# A nanobody against a DUF1902 domain protein

The surface this nanobody covers is a stretch of helix and the strand beside it, on a DUF1902 domain-containing protein from Sphingomonadales. It mixes hydrophobic side chains with polar and charged ones, several of them acidic. All structures and binding effects described here are computational predictions, not measurements.

Target sequence: MKPEPILSVQVAVEWDDEAGVWVATSDDVPGLTAEHADFRALQGIVLELIPVLLVENDMLPDLHGQQQLPVHIAASALAKGKALVAA

Starting nanobody: EVQLQESGGGLVQAGGSLRLSCAASGRTGSILSMGWFRQAPGKEREFVAEILSYSGSTYYADSVKGRFTISRDNAKNTVYLQMNSLKPEDTAVYYCAARGVTPGHQLYWGQGTQVTVSS

Numbering runs sequentially along each chain and follows no antibody scheme. The target's helical face runs from Arg40 to Glu56, and its strand carries Ala34, Glu35 and His36, flanked by loop residues Thr33 and Asp38.

Initially, the nanobody's CDR1 and CDR2 loops lie against the helix, with CDR2 also reaching target His36. CDR3 spans strand and helix, and framework Phe47 rests on target His36 and Asp38. Each candidate makes replacements in the nanobody and is compared with the parent sequence, the best design so far.

## The strand and the neighboring hydrophobic patch

Glu50His/His105Arg is predicted to bind more weakly than the starting design. In CDR2, Glu50 hydrogen-bonds to target His36, while His105 in CDR3 rests against target Thr33. The candidate has no reliable modelled pose, so its new contacts are unknown. Losing the carboxylate partner for His36 is a plausible cost, although the long, charged arginine could also be responsible.

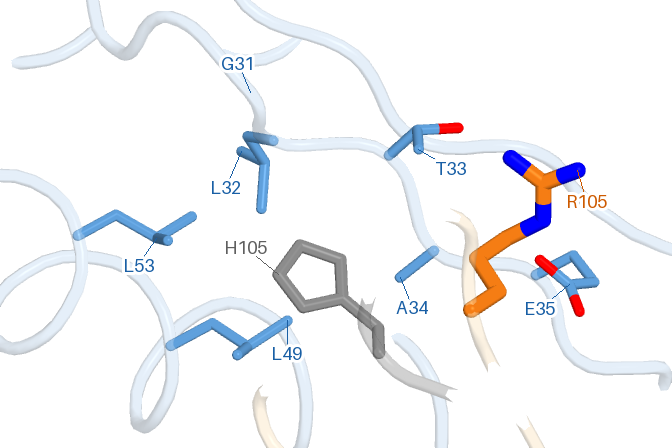
His105Arg overlaid on the parent's pose near target Thr33, Leu49 and Leu53, with the old side chain gray, the new one orange and target residues blue. The close-ups each come from a single predicted structure, whose polar contacts are dashed; the text goes by what most predictions agree on, which may be fewer bonds.

With Leu32Ile/His105Pro, predicted affinity rises. In CDR1, Ile32 keeps the leucine's contacts with target Ile45 and Leu49 but lets go of Glu48. Pro105 lies against target Leu53, where histidine touched Thr33, and nanobody Thr102 gains a hydrogen bond to target Glu56. Proline's nonpolar ring suits a leucine neighbor and may steady the loop, but the two replacements cannot be credited separately. This candidate becomes the parent sequence.

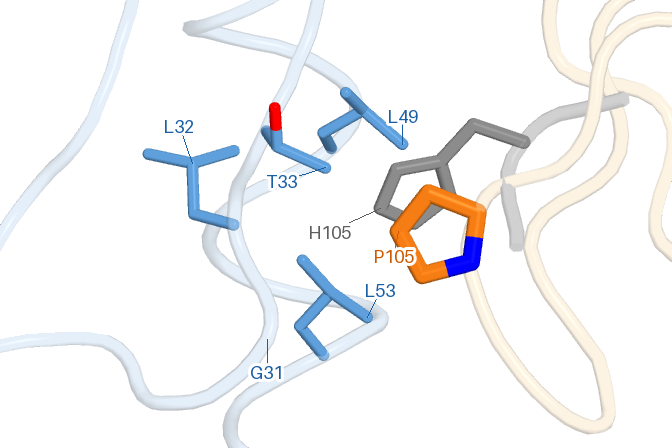
His105Pro beside target Thr33, Leu49 and Leu53.

Ser53Trp/Arg99Phe is predicted to bind much more weakly. Ser53 in CDR2 only grazes target Glu48, whereas Arg99 in CDR3 hydrogen-bonds to the backbone of target Glu35 and leans on Ile45. No dependable pose emerges. Either the added bulk at 53 or the loss of arginine's hydrogen bond could matter, and this pair alone cannot distinguish them.

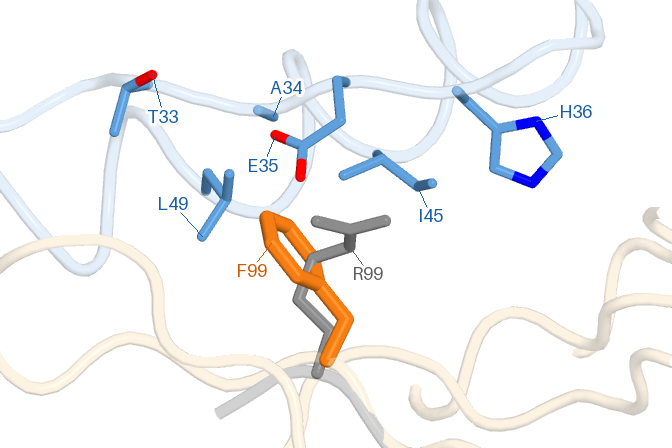
Arg99Phe overlaid on the parent's pose among target Ala34, Glu35, Ile45 and Leu49.

Arg99Phe/Leu107His outperforms the parent sequence in silico. Phe99 gives up the hydrogen bond to Glu35 and settles against target Ala34, Ile45 and Leu49, a nonpolar patch that should suit an aromatic ring better than a charged group. In CDR3, His107 touches target Glu35, where leucine had no consistent contact.

Elsewhere, nanobody Ile32, Ser33 and Pro105 gain contacts with target Glu48, Ile45 and Thr33, respectively, while Val101 loses Leu49 and Thr102 loses its bond to Glu56. Both replacements are carried forward. Since Phe99 is accommodated here, Ser53Trp becomes the likelier culprit in the preceding candidate.

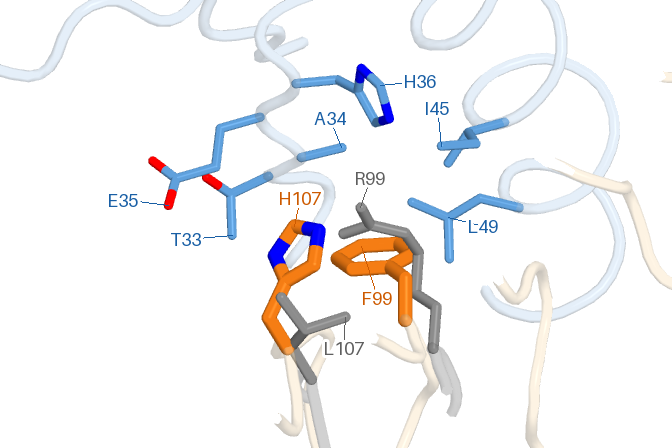
Arg99Phe/Leu107His with target Ala34, Glu35, Ile45 and Leu49.

Predicted affinity falls sharply with Pro103Gly/Gln106Gly. These CDR3 residues do little directly: Pro103 just brushes target Glu56, and Gln106 has no stable contact. Yet the candidate cannot be placed with confidence. Lost contacts hardly explain this, but two glycines may loosen the loop that presents Phe99 and Pro105.

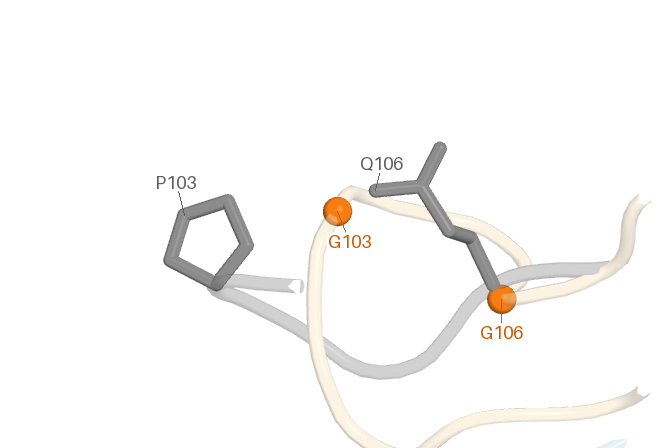
Pro103Gly/Gln106Gly overlaid on the parent's pose, with no target residue close enough to draw.

## The loops along the helix

Ser53Trp/Gln106Gly is computed to be strongly unfavorable. In the parent sequence, Ser53 has only a glancing contact with target Glu48 and Gln106 has no lasting partner. The new pose is uncertain. Each replacement has now appeared in two poorly scoring pairs, so crowding at 53 and flexibility at 106 both remain possible causes.

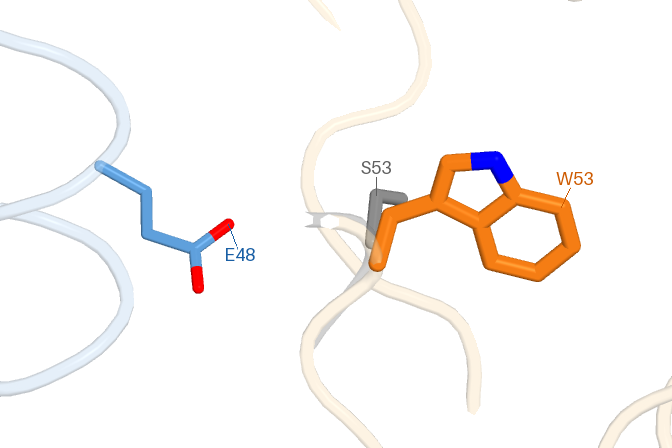
Ser53Trp next to target Glu48.

For Leu52Ser/Val101Tyr, predicted affinity is far lower. Leu52 in CDR2 covers target Gly44, Ile45 and Glu48, and Val101 in CDR3 meets target Val52 and Leu53. The model finds no convincing arrangement for the candidate. A helical glycine leaves a shallow hollow that leucine can fill and serine probably cannot, while tyrosine may be too large for valine's place.

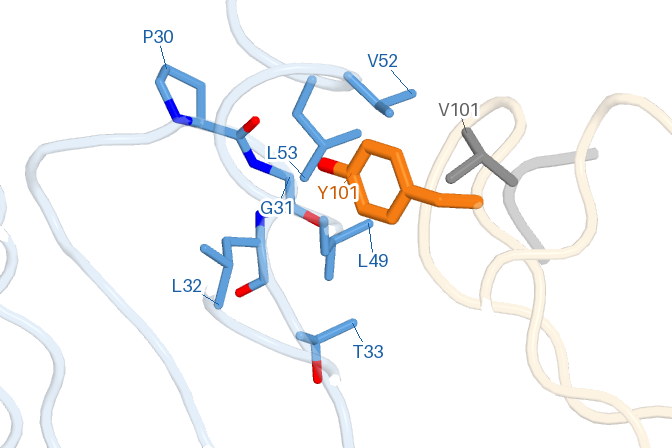
Val101Tyr overlaid on the parent's pose near target Leu49, Val52 and Leu53.

Ser55Gln/Phe99Leu underperforms by a wide margin in silico. In CDR2, Ser55 hydrogen-bonds to target Glu48 through both backbone and side chain, but Gln55 keeps only the backbone bond. Leu99 retains target Leu49 while losing Ala34 and Ile45. Nanobody Ile32, Ser33 and Val101 also each lose a contact.

Both replacements preserve general chemical character, so shape seems to matter. Serine's short reach suits the nearby carboxylate, and phenylalanine spans a patch that leucine only partly covers.

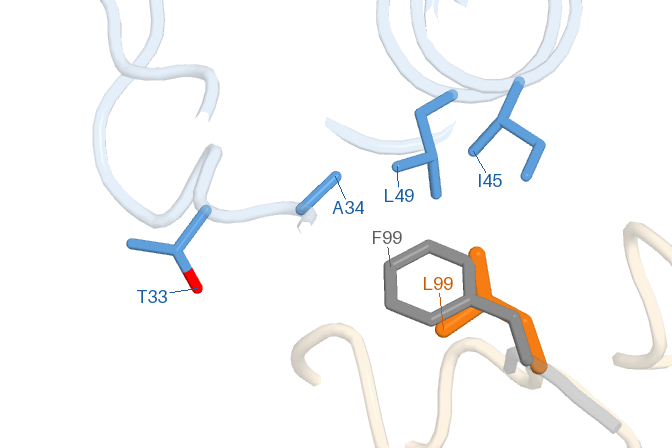
Phe99Leu with target Thr33, Ala34, Ile45 and Leu49.

Ile32Trp/Phe99Trp is predicted to bind far more weakly. Ile32 normally contacts target Ile45, Glu48, Leu49 and Val52, and Phe99 shares Ile45 and Leu49 with it. No trustworthy pose is obtained. Two indole rings may overfill the space above these shared residues, even though their hydrophobicity looks appropriate.

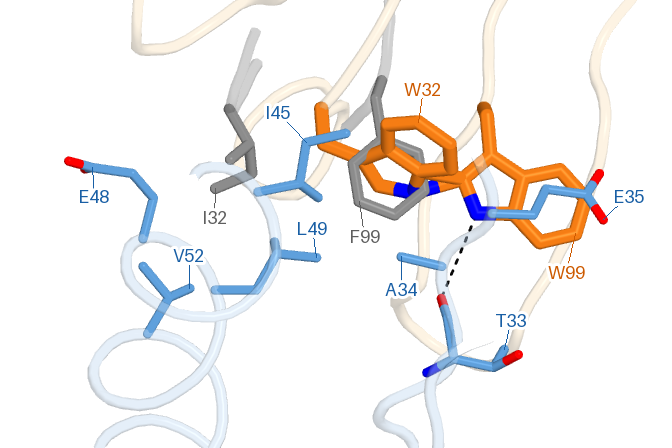
Ile32Trp/Phe99Trp around target Ala34, Ile45, Glu48, Leu49 and Val52.

Ser33Gln/Tyr59His brings a steep drop in predicted affinity. Ser33 in CDR1 sits against target Ile45, and Tyr59 in CDR2 lies on target Arg40 and Ala41. The candidate's placement is unresolved. Glutamine may need more room than serine leaves, and histidine offers less ring surface to the start of the helix.

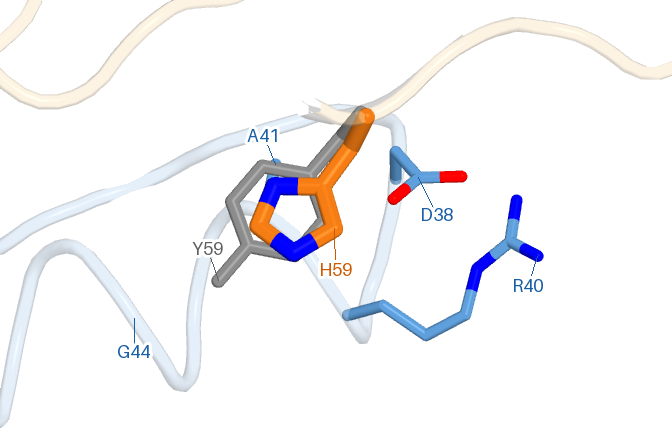
Tyr59His overlaid on the parent's pose beside target Asp38, Arg40, Ala41 and Gly44.

Tyr54Trp/Val101Leu is computed to be unfavorable. In CDR2, Trp54 preserves the tyrosine's backbone hydrogen bond and packing with target Glu48. Leu101 adds target Leu49 to the valine's contacts with Val52 and Leu53. However, nanobody Pro105 loses Thr33 and Leu49, and Ile32 loses Glu48. The longer leucine may gain its contact by displacing a neighbor, though the tryptophan's contribution is not separated.

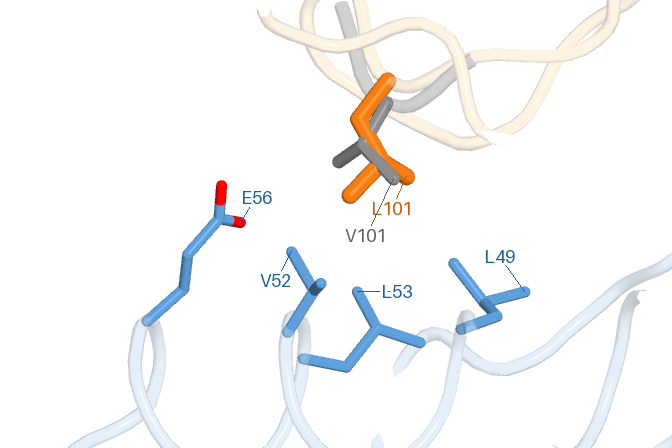
Val101Leu facing target Leu49, Val52, Leu53 and Glu56.

Ser33Trp/Leu52Thr is predicted to bind much more weakly than the parent sequence. Both original residues touch target Ile45, with Leu52 also covering Gly44 and Glu48. There is no reliable pose to inspect. A large ring at 33 could collide with the helix, while threonine at 52 would supply less nonpolar surface.

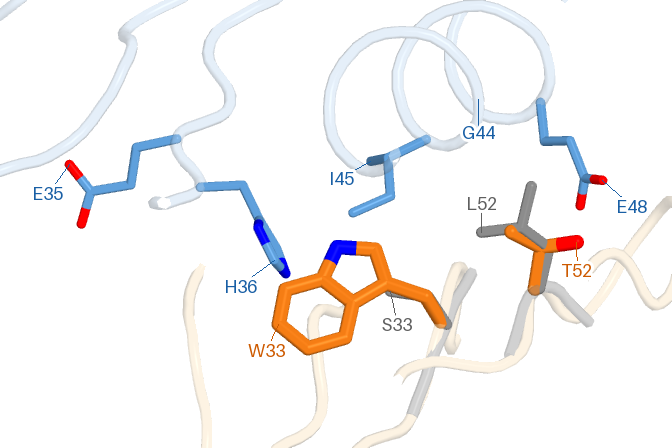
Ser33Trp/Leu52Thr overlaid on the parent's pose near target His36, Gly44, Ile45 and Glu48.

Predicted affinity is much lower for Tyr59Trp/Phe99Ser. The pair alters the ring on target Arg40 and Ala41 and removes the one on Ala34, Ile45 and Leu49, leaving the complex poorly defined. Serine probably leaves that hydrophobic patch uncovered, so this result says little about tryptophan at 59 on its own.

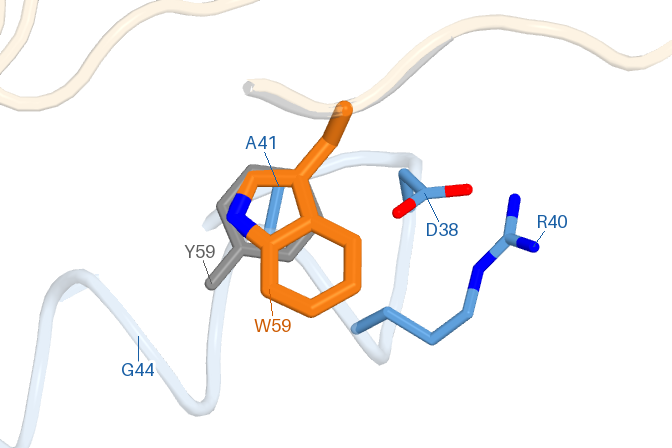
Tyr59Trp overlaid on the parent's pose with target Asp38, Arg40, Ala41 and Gly44.

## Around target Glu48

Leu52Arg/Ser53Thr greatly underperforms in silico. Leu52 lies over target Gly44, Ile45 and Glu48, with Ser53 at the edge of Glu48. Arginine might seem a natural partner for glutamate, but no credible pose supports such a pairing. It may instead force a charge onto the surface that leucine covers, and threonine's added branch could disturb the loop.

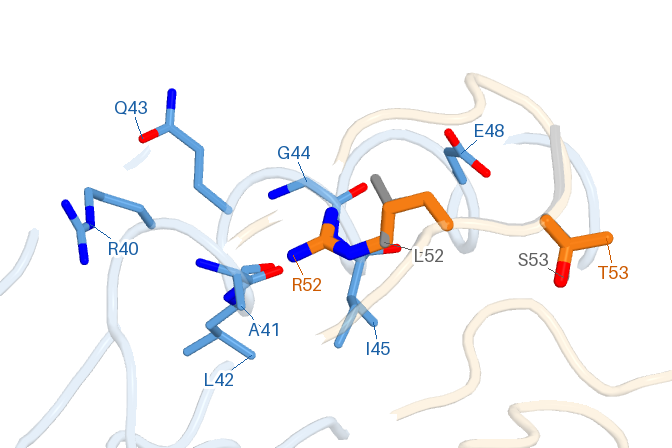
Leu52Arg/Ser53Thr overlaid on the parent's pose along target Gly44, Ile45 and Glu48.

With Ser33Thr/Tyr54Pro, predicted affinity falls a long way. Ser33 contacts target Ile45, while Tyr54 rests on Glu48 and hydrogen-bonds to it through the backbone. The new contacts cannot be determined. Proline has no backbone NH to donate and restricts loop geometry, which offers a likely explanation, although threonine could also crowd Ile45.

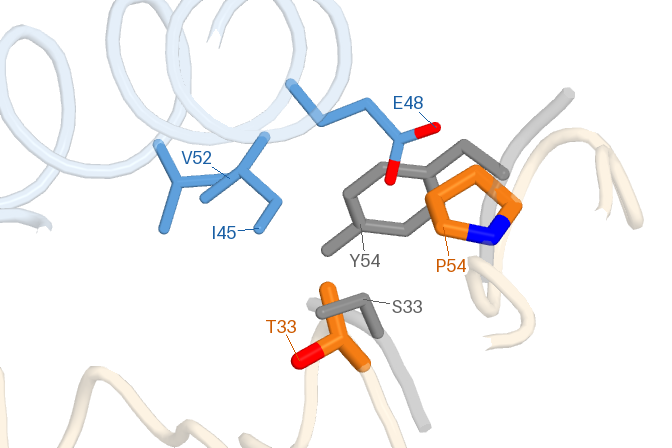
Ser33Thr/Tyr54Pro near target Ile45, Glu48 and Val52.

Ser55Val/Pro105Ser is computed to be highly unfavorable. Valine lacks the hydroxyl with which Ser55 bonds to target Glu48. Serine, in turn, lacks the ring that Pro105 sets against target Thr33, Leu49 and Leu53. The pose is unreliable, but each replacement plausibly mismatches its surroundings, one nonpolar beside a charge and the other polar beside leucines.

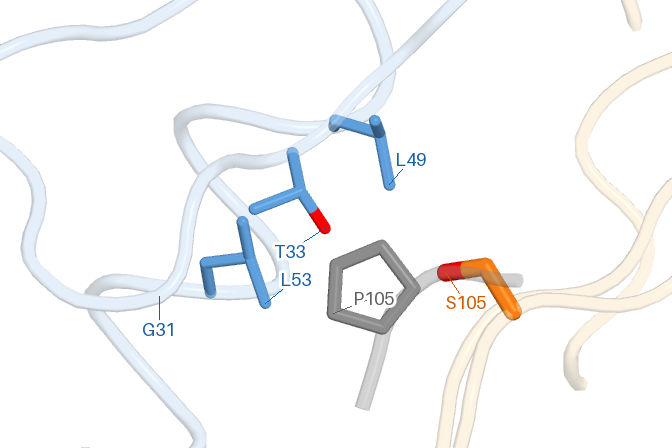
Pro105Ser with target Gly31, Thr33, Leu49 and Leu53.

Tyr54Leu/His107Pro is predicted to bind far more weakly. Tyr54 contacts target Glu48 and His107 touches Glu35, but the candidate yields no clear binding arrangement. Leucine can still donate a backbone hydrogen bond, so the reasoning for proline at 54 does not transfer. Proline at 107 may distort the base of CDR3, though the cause remains open.

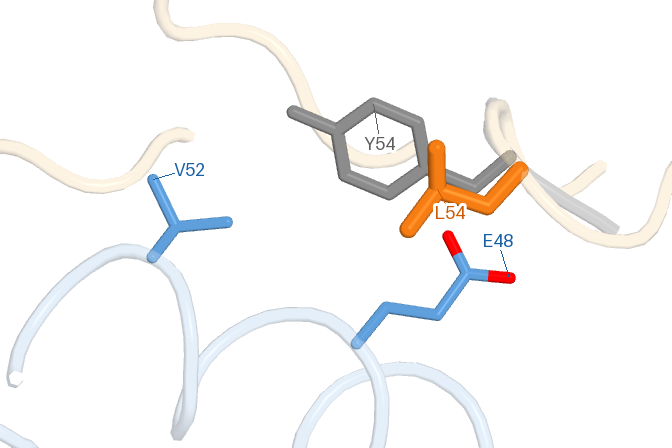
Tyr54Leu beside target Glu48 and Val52.

Tyr54Glu/Gly100Leu is predicted to bind more tightly. Glu54 keeps the backbone hydrogen bond and packing with target Glu48, showing that neither requires an aromatic ring. In CDR3, Leu100 has no consistent target contact, just like the glycine. Nanobody Ser33 loses Ile45, and both Val101 and Pro105 lose Leu53.

These contacts do not explain the gain, especially with one glutamate placed near another. Leucine may restrict CDR3 to a useful shape, but that is conjecture. The pair joins the parent sequence.

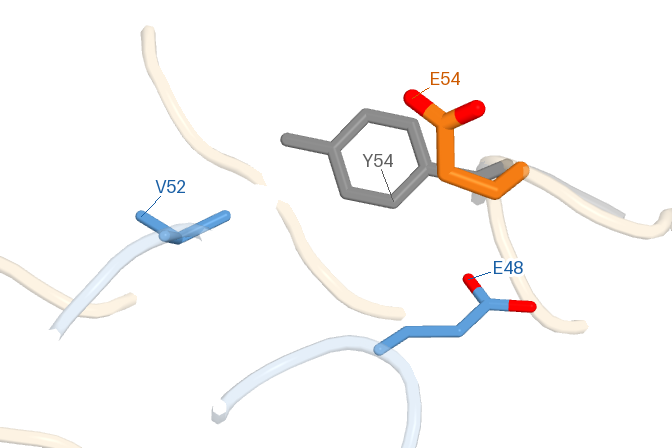
Tyr54Glu beside target Glu48 and Val52.

For Leu52Ala/Tyr59Trp, predicted affinity drops markedly. Alanine shortens the side chain covering target Gly44, Ile45 and Glu48, while tryptophan enlarges the one on Arg40 and Ala41. No pose is well supported. Every substitute tried for Leu52 accompanies a large predicted loss, which suggests a need for its size and hydrophobicity, although each came with a second replacement.

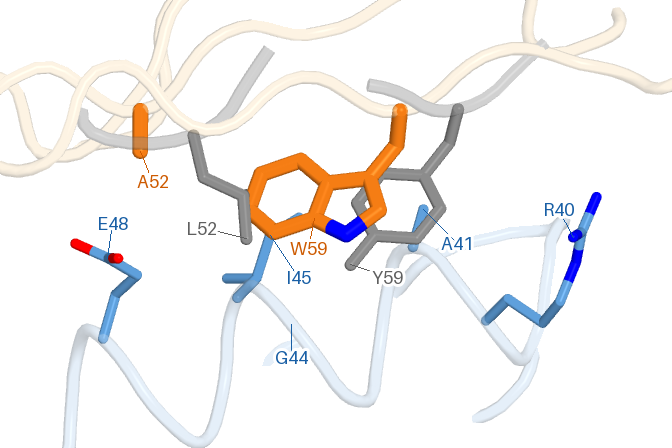
Leu52Ala/Tyr59Trp overlaid on the parent's pose along target Arg40, Ala41, Gly44, Ile45 and Glu48.

## What this surface asks of a binder

The best design carries Leu32Ile/Tyr54Glu/Arg99Phe/Gly100Leu/His105Pro/Leu107His. It is predicted to bind much more tightly than the starting nanobody, with moderate confidence in the modelled interface.

Final sequence: EVQLQESGGGLVQAGGSLRLSCAASGRTGSIISMGWFRQAPGKEREFVAEILSESGSTYYADSVKGRFTISRDNAKNTVYLQMNSLKPEDTAVYYCAAFLVTPGPQHYWGQGTQVTVSS

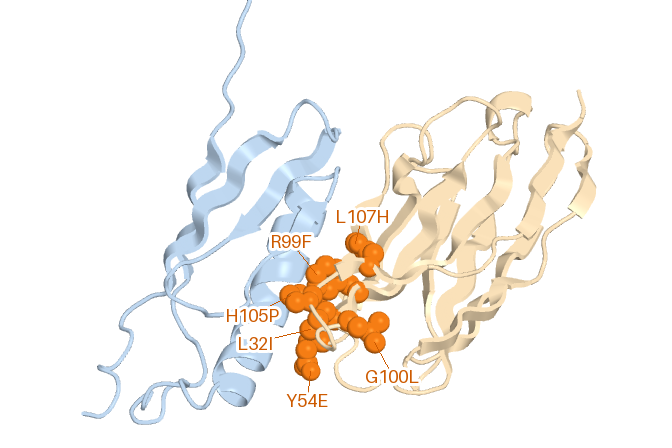
The final complex, with the target pale blue, the nanobody pale orange and side chains that differ from the start as orange spheres.

The predictions favor closely fitted nonpolar side chains over target Ala34, Gly44, Ile45, Leu49 and Val52. Nanobody Phe99 bridges strand and helix, Ile32 and Leu52 cover the helical face, and compact Val101 and Pro105 line the edge. Tyr59 supplies a ring against target Arg40 and Ala41, and Phe47 another against His36 and Asp38.

For polar contacts, they favor a CDR2 that offers target Glu48 backbone hydrogen bonds from positions 53, 54 and 55, together with the hydroxyl of Ser55. Nanobody Glu50 is retained as the partner for target His36.

Because all replacements came in pairs, the cautions for individual positions are inferences. The predictions argue against added bulk at nanobody positions 32, 33, 53 and 101, small or polar residues at 52, and proline at 54. They also disfavor replacing Phe99 with smaller or larger side chains, and adding glycines to CDR3, even where it scarcely touches the target.